Q: The site on this helix-turn-helix DNA binding domain protein centres on a loop arginine, with an acidic residue just before it on a helix. Here are the sequences.

Target, helix-turn-helix DNA binding domain protein: MATTKPAEVDTVLVSCDALAAYMEDGRFSVRSLARAVEVILVRDWVAGRPRPTCSSASIGHLRSGARRRCRRDRARAIEEALGATSGSLFRMKVRPDDWYLANAA

Starting antibody Fv, VH then VL: VH: QVQLQQPGAELVKPGASVKLSCKASGYFSTKDTINWVKQRPGQGLEWIGNVYTRFGVENYNEKFKNKATLTVDTSSSTAYMQLSSLTSDDSAFYYCVRQDGAHLAYWGQGTLVTVSA VL: EIVMTQAAPSVPVTPGESVSISCRSSKSLLGYTGYTSLNWFLQRPGQSPQLLIYRASNRASGVPDRFSGSGSETAFTLRTSRVEAEDVGVYYCMQETPDDGTFGSGTKLELK

Computed backbone of the complex, before any changes:
């Protein structure tokens, strides 16, 4: 039986205003942050899998508040690119059962 | 002292390419960007583009996106601009500018590119 | 595209005068957090440009306090309260964002 891996769990953006402020302070546009996130994802990419991408639209929807959910790997890449503490911009959305299984290992 | 070292001059023929260097003293910080600025003799300043040194992310003024290619080599703390398909319109001073956060404060002395048959 | 306009191409001055140089942008430069990315530079004859003012009103390190910047959104002013001989040169405003930059056409400050 496969268990849910933490990297596949969605996160929720805590505040789109906080994301926008971090982007402005770090001097990122929607396009340049999307590019930086993609660089980070490719750094960790396992050959033989589809190459990860991050579109400007995905970043734009998070900044505007039109979407709040984000895959964990992308959320951590956004935080890394912006120099934000891991978990400070995106809250983990882990169900109790999934959390228990992930931590029991 | 600081700074950015650029070659003083480059003499090149029309149709050729040239790769201009910009060597920083010390290492790049995580927030450094390197900007490039064109100035024809007796004329104003034009922003060409920048590169974020940590991620190698380049941005271009639309006017220059088919003329200039910006790169950075973090191991040597050197930024590069390649200008292609040179014409007399490309004869100018080219400055590199190290931007530390909001501060576009560290200017190289500029490289004078002369495109002459 | 943002256009930066410096309406005066030159301003003749006498040493000791106060002078103001204007710059206008075609769009508001007010950022998301109230941050305004408007810079002023002085280029003295034969030299690289020098940063004078960043974020519309902040003097760069080493810039004399006779220089000040003001303005918001689309209209900006650089002022020097007493012009000295070393202040002659061309003054440029510049807007910049993370992926764009635009200089004004320049205003030359000349001694009479």

Which arginine is it, and what meets it?

A: It is R27. Numbering runs sequentially along each chain, H: and L: mark the antibody's residues, and unprefixed residues are the target's. At the start L:E96 forms a salt bridge with R27, while H:Q99 and L:P98 rest against it. Nearby, L:T33 hydrogen-bonds to the acidic E24, and H:F55 sits among F28, A36, I40 and A81. Structures and binding effects here are computed, not measured, so experiments could disagree.

Q: Each round is judged against the reference, the best design so far. The first round joins H:T30P/L:E96D. H:T30 has no steady target contact, and L:E96 holds that salt bridge. What happens?

A: Predicted affinity increases, so both mutations enter the reference. L:D96 keeps the salt bridge and adds a backbone hydrogen bond to R27; H:P30 still has no steady contact. Aspartate is shorter but equally negative, which probably suits R27, though the round can't separate the two changes.

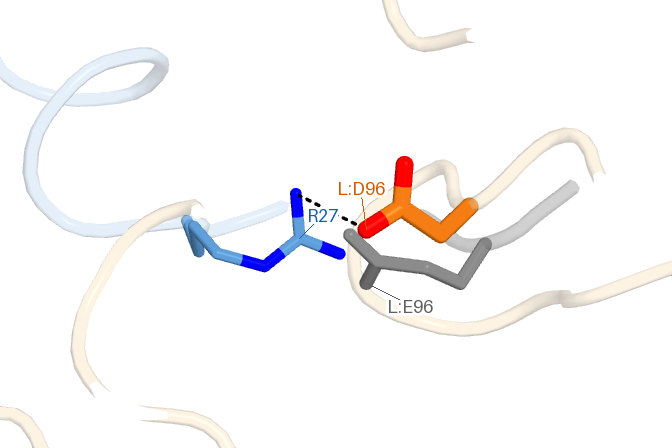
L:E96D beside the target's R27, with the old side chain gray, the new one orange and the target residue blue. Only one of the repeated predictions is pictured each time, with dashes for its possible hydrogen bonds; the description keeps to bonds found in a majority of the models.

Q: Next comes H:Q99W/H:A102P/L:Y35T. H:Q99 lies against R27, H:A102 only grazes it, and L:Y35 rests on E24. Which way does this go?

A: Predicted binding is stronger, and all three carry forward. H:W99 still covers R27, H:P102 now contacts D25 and makes a backbone hydrogen bond to R27, and L:T35 hydrogen-bonds to E24. A plausible reason is that tryptophan offers R27 a broader surface, but credit stays shared.

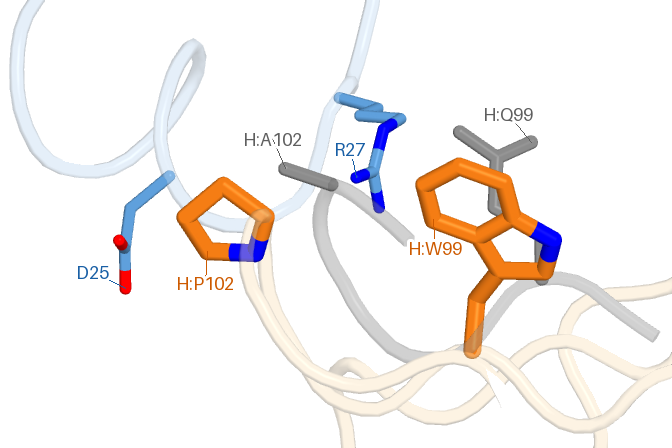
H:Q99W and H:A102P near D25 and R27.

Q: Now H:Y52R/H:V57I/H:G101S. The side chain of H:Y52 hydrogen-bonds to the backbone of G26, R27 and F28 and also rests on F28. H:V57 touches S32, R35 and A36, and H:G101 makes a backbone hydrogen bond to R27. Does the set help?

A: The predicted effect is neutral, so the reference stays. H:R52 keeps the F28 contact and the bonds to G26 and R27, H:I57 covers R35, A36 and V39, and H:S101 keeps its backbone bond. Valine and isoleucine are both nonpolar and similar in size, which may be why little shifts.

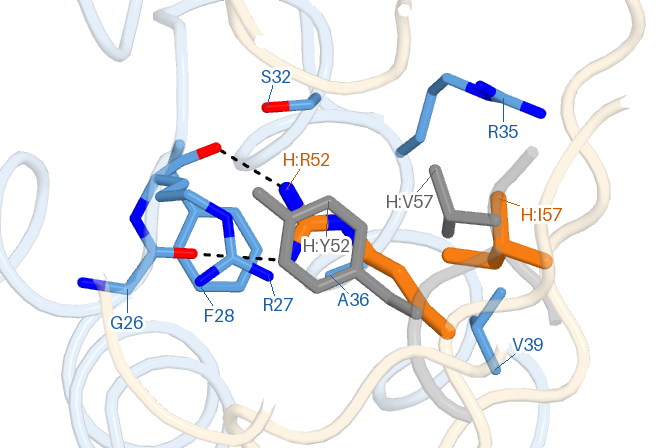
H:Y52R and H:V57I, with G26, R27, F28, S32, R35, A36 and V39.

Q: Then H:V57S/H:G101I/L:T35V. The first two start from the contacts just described, and L:T35 hydrogen-bonds to E24.

A: Predicted affinity falls sharply, and the mutations are dropped. H:S57 reaches only R35, H:I101 now lies on G26 and R27, and L:V35 merely brushes E24. Valine's side chain cannot hydrogen-bond, so losing that link to E24 may contribute, as may the smaller, polar serine.

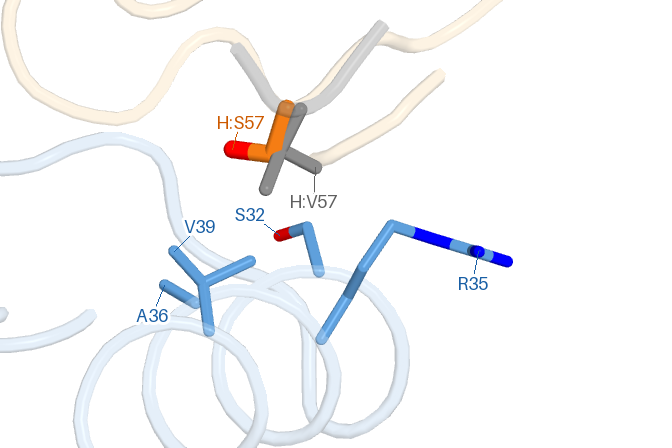
H:V57S, with S32, R35, A36 and V39.

Q: The next round is H:W99E/L:Y32E/L:T33N. H:W99 covers R27. L:Y32 touches A20 and R63 and makes a backbone hydrogen bond to E24, while L:T33 contacts A20 and E24 and hydrogen-bonds to E24.

A: Predicted binding is much weaker, so the reference is unchanged. H:E99 only skims R27 despite its opposite charge. L:E32 keeps its backbone bond but sits near the like-charged D17, and L:N33 now hydrogen-bonds to D25. H:K31 also loses its salt bridge with D25. Added negative charge near acidic residues is a likely burden.

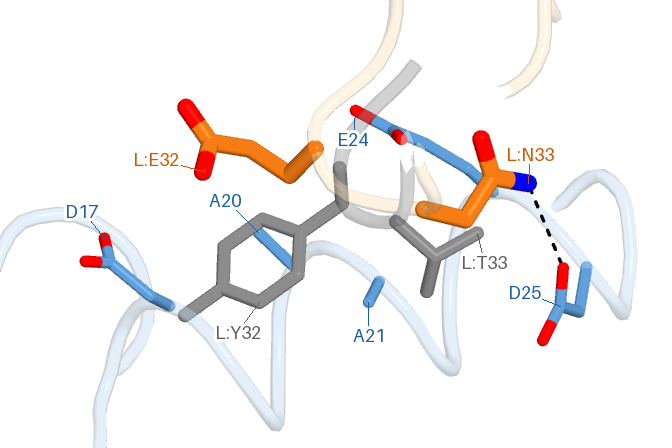
L:Y32E and L:T33N near D17, A20, A21, E24 and D25, with the old binder laid onto the new pose.

Q: What about H:Y52F/H:E58T/L:G31L? H:Y52 has its backbone-directed hydrogen bonds and its F28 contact; H:E58 and L:G31 only lightly meet R35 and E24.

A: The predicted effect is positive, and all three join the reference. H:F52 gives up the hydrogen bonds but rests on F28 and S32, H:T58 grazes R31, and L:L31 lies against E24. Leucine supplies a side chain where glycine has none, which may help; the round doesn't isolate it.

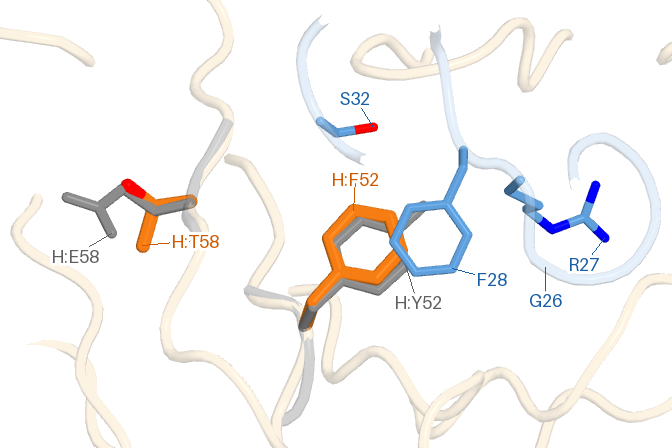
H:Y52F and H:E58T, with G26, R27, F28 and S32.

Q: H:P30L/H:K31H follows. H:P30 now touches G83, and H:K31 contacts G26 and forms a salt bridge with D25.

A: Predicted affinity is about level, so nothing is adopted. H:L30 stays on G83. H:H31 loses the salt bridge but hydrogen-bonds to the backbone of L82, and H:R54 gains a salt bridge with E80. These gains may offset the loss.

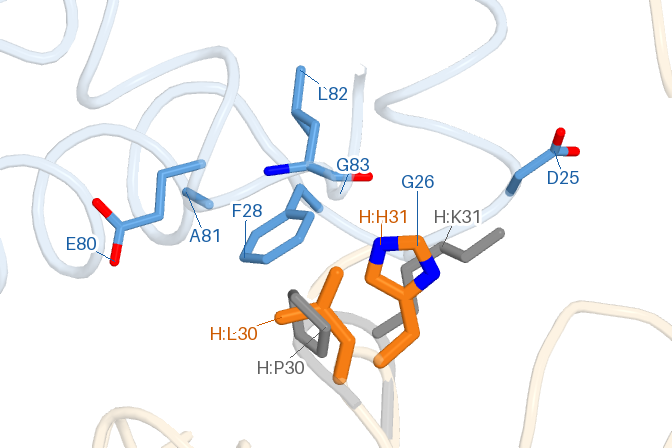
H:P30L and H:K31H, with D25, G26, F28, E80, A81, L82 and G83.

Q: And H:V57A/H:T58I/L:Y32D? H:V57 touches S32, R35 and A36, H:T58 grazes R31, and L:Y32 rests on R63 with its backbone bond to E24.

A: Predicted binding drops by a large margin, leaving the reference as it was. The model doesn't settle on a reliable arrangement, so no new contacts can be read and the contacts can't explain the result.

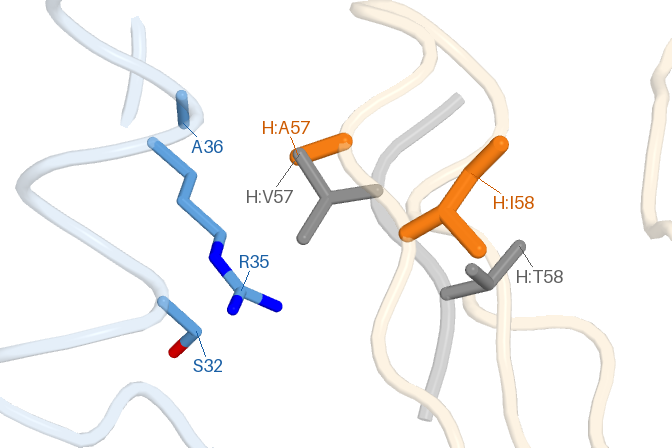
H:V57A and H:T58I, with S32, R35 and A36.

Q: Next, H:G101S/L:L31W/L:Y32H. H:G101 lightly meets D25 and R27, L:L31 lies on E24, and L:Y32 is as before.

A: Predicted affinity decreases, so these are set aside. L:W31 still covers E24, but L:H32 only grazes A20 and loses the backbone bond to E24, as does L:T33. H:S101 stays lightly against R27. The larger ring at L:31 seemingly doesn't make up for those lost bonds.

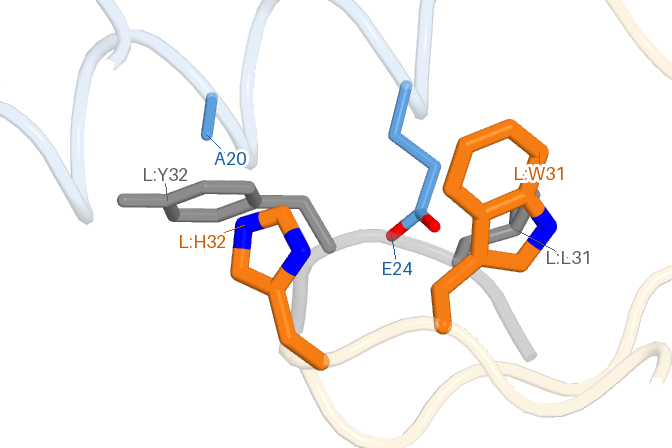
L:L31W and L:Y32H near A20 and E24, with the old binder laid onto the new pose.

Q: Now H:F52M/H:F55L. H:F52 rests on F28 and S32; H:F55 fits among A36, V39, I40 and A81.

A: Predicted binding is weaker, and the reference keeps both phenylalanines. H:M52 retains F28 but not S32, and H:L55 loses V39. Both replacements give up an aromatic ring, a possible cause, though the pair can't be split.

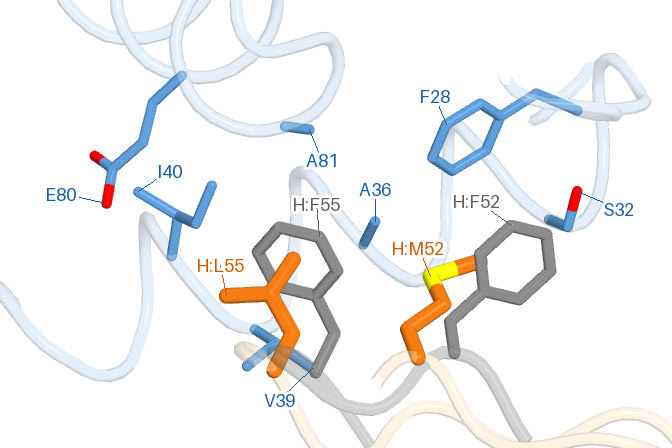
H:F52M and H:F55L, with F28, S32, A36, V39, I40, E80 and A81.

Q: L:L31N/L:R55Y is next. L:L31 lies on E24, and L:R55 lightly meets E24 and D25.

A: The predicted effect is negative; neither mutation is kept. L:Y55 gains contact and a hydrogen bond with E24, but L:N31 only skims that residue and L:Y32 loses its backbone bond to it. Swapping nonpolar leucine for polar asparagine may cost more than the tyrosine returns.

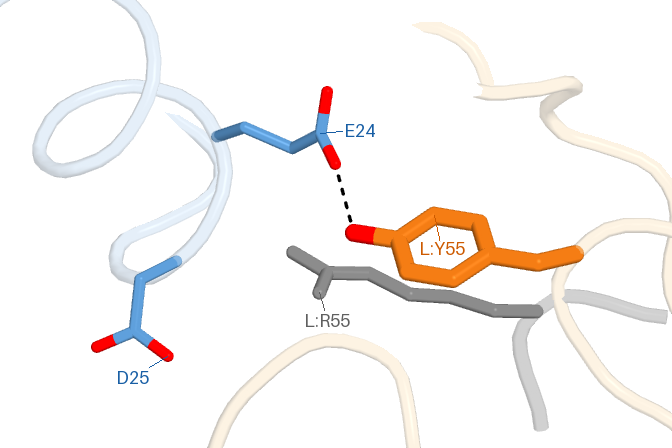
L:R55Y, with E24 and D25.

Q: Then H:P30E/H:F55L/L:T33S. H:P30 touches G83, H:F55 has its four neighbours, and L:T33 contacts A20 and E24 while hydrogen-bonding to E24.

A: Predicted affinity falls a long way, so the reference holds. H:E30 stays on G83, H:L55 keeps all four neighbours, and L:S33 keeps its hydrogen bonds but loses its packing. Serine is smaller than threonine, which fits that loss, yet the contacts don't account for so large a drop.

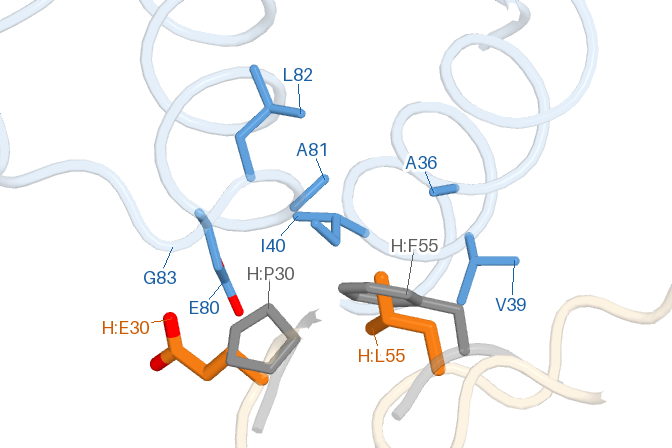
H:P30E and H:F55L, with A36, V39, I40, E80, A81, L82 and G83.

Q: How does H:F52Y/H:T58D/H:P102R fare? H:F52 rests on F28 and S32, H:T58 grazes R31, and H:P102 contacts D25.

A: It comes out with weaker predicted binding and is not adopted. H:Y52 keeps its contacts and hydrogen-bonds to the backbone of R27, H:D58 lightly meets R35, and H:R102 finds no steady contact. Its charge is opposite to D25's, but that seems to count for little without contact.

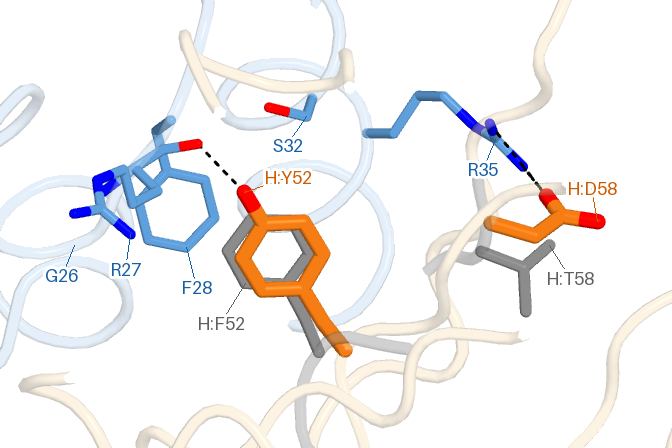
H:F52Y and H:T58D, with G26, R27, F28, S32 and R35.

Q: H:P30V/H:K31S/H:V57I comes next. H:P30 touches G83, H:K31 has its D25 salt bridge, and H:V57 meets S32, R35 and A36.

A: Predicted affinity hardly moves, and the reference stands. H:V30 brushes E80 through G83, H:S31 has no steady contact, and H:I57 keeps R35 and A36. L:R55 gains a salt bridge with D25, perhaps replacing the charge pairing lost at H:31.

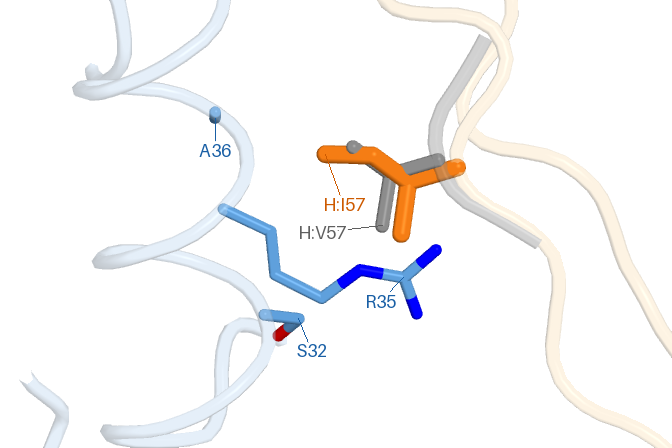
H:V57I, with S32, R35 and A36.

Q: What does H:F52Y/L:T33L do? H:F52 rests on F28 and S32, and L:T33 both contacts and hydrogen-bonds to E24.

A: There is no clear predicted change, so neither is carried forward. H:Y52 hydrogen-bonds to the backbone of G26, R27 and F28 but leaves S32. L:L33 touches A20, A21 and E24 and keeps only its backbone bond. Added nonpolar contact may balance the lost hydrogen bond.

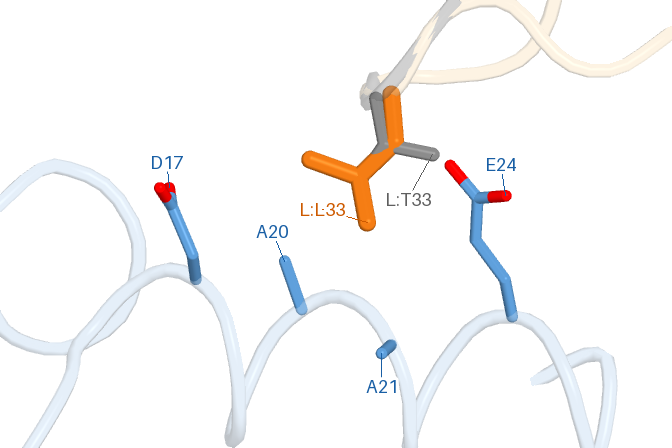
L:T33L, with D17, A20, A21 and E24.

Q: And L:L31G/L:Y32V? L:L31 lies on E24; L:Y32 rests on R63 and makes its backbone bond to E24.

A: Predicted binding weakens, and the reference is retained. L:G31 only skims E24, while L:V32 keeps the backbone bond but loses R63. Both side chains are smaller, which plausibly explains the lost contact.

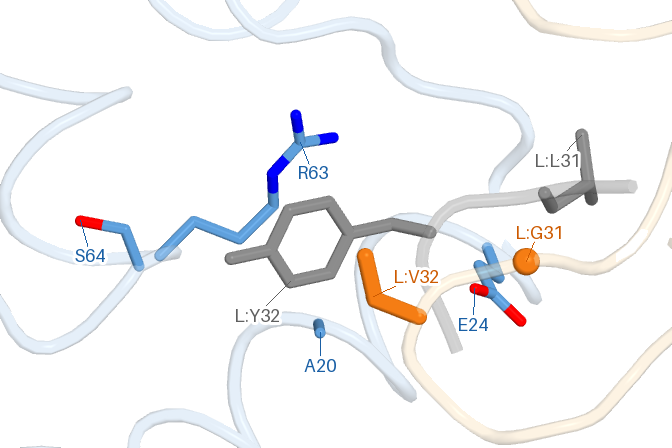
L:L31G and L:Y32V, with A20, E24, R63 and S64.

Q: Which design is best overall?

A: The reference set by H:Y52F/H:E58T/L:G31L, which also carries H:T30P, H:Q99W, H:A102P, L:Y35T and L:E96D. Its predicted affinity is far higher than the start's.

Final antibody Fv, VH then VL: VH: QVQLQQPGAELVKPGASVKLSCKASGYFSPKDTINWVKQRPGQGLEWIGNVFTRFGVTNYNEKFKNKATLTVDTSSSTAYMQLSSLTSDDSAFYYCVRWDGPHLAYWGQGTLVTVSA VL: EIVMTQAAPSVPVTPGESVSISCRSSKSLLLYTGTTSLNWFLQRPGQSPQLLIYRASNRASGVPDRFSGSGSETAFTLRTSRVEAEDVGVYYCMQDTPDDGTFGSGTKLELK

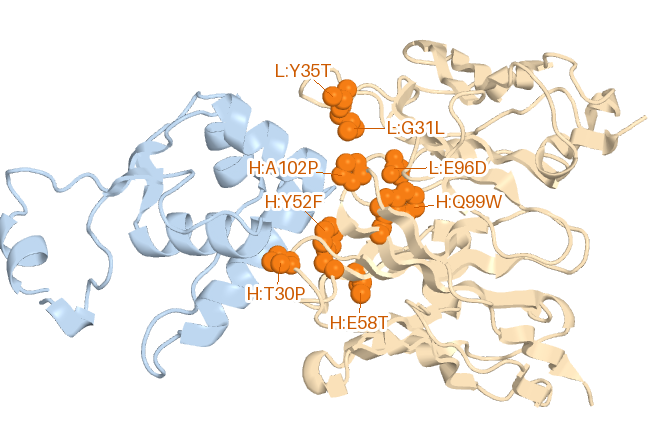
The whole final complex, target pale blue and binder pale orange, with side chains that differ from the start as orange spheres.

Q: So what does this target want from a binder?

A: Every round joins several mutations, so these are leanings. For R27, the predictions favor aspartate at L:96 and a broad aromatic at H:99, where glutamate appears in a steep drop. Facing E24, they favor threonine at L:35, leucine at L:31 and tyrosine at L:32; acids at L:32 accompany large losses. L:33 seems to accept threonine or leucine, but not serine or asparagine in the sets tried. Around A36 and I40, they favor phenylalanine at H:55 and valine or isoleucine at H:57, with serine and alanine best avoided. H:52 does well as phenylalanine, and tyrosine may serve. H:30 tolerates small or medium nonpolar residues, while glutamate is doubtful. H:31 looks flexible, since losing its salt bridge twice changes little. At H:102, proline looks safer than arginine.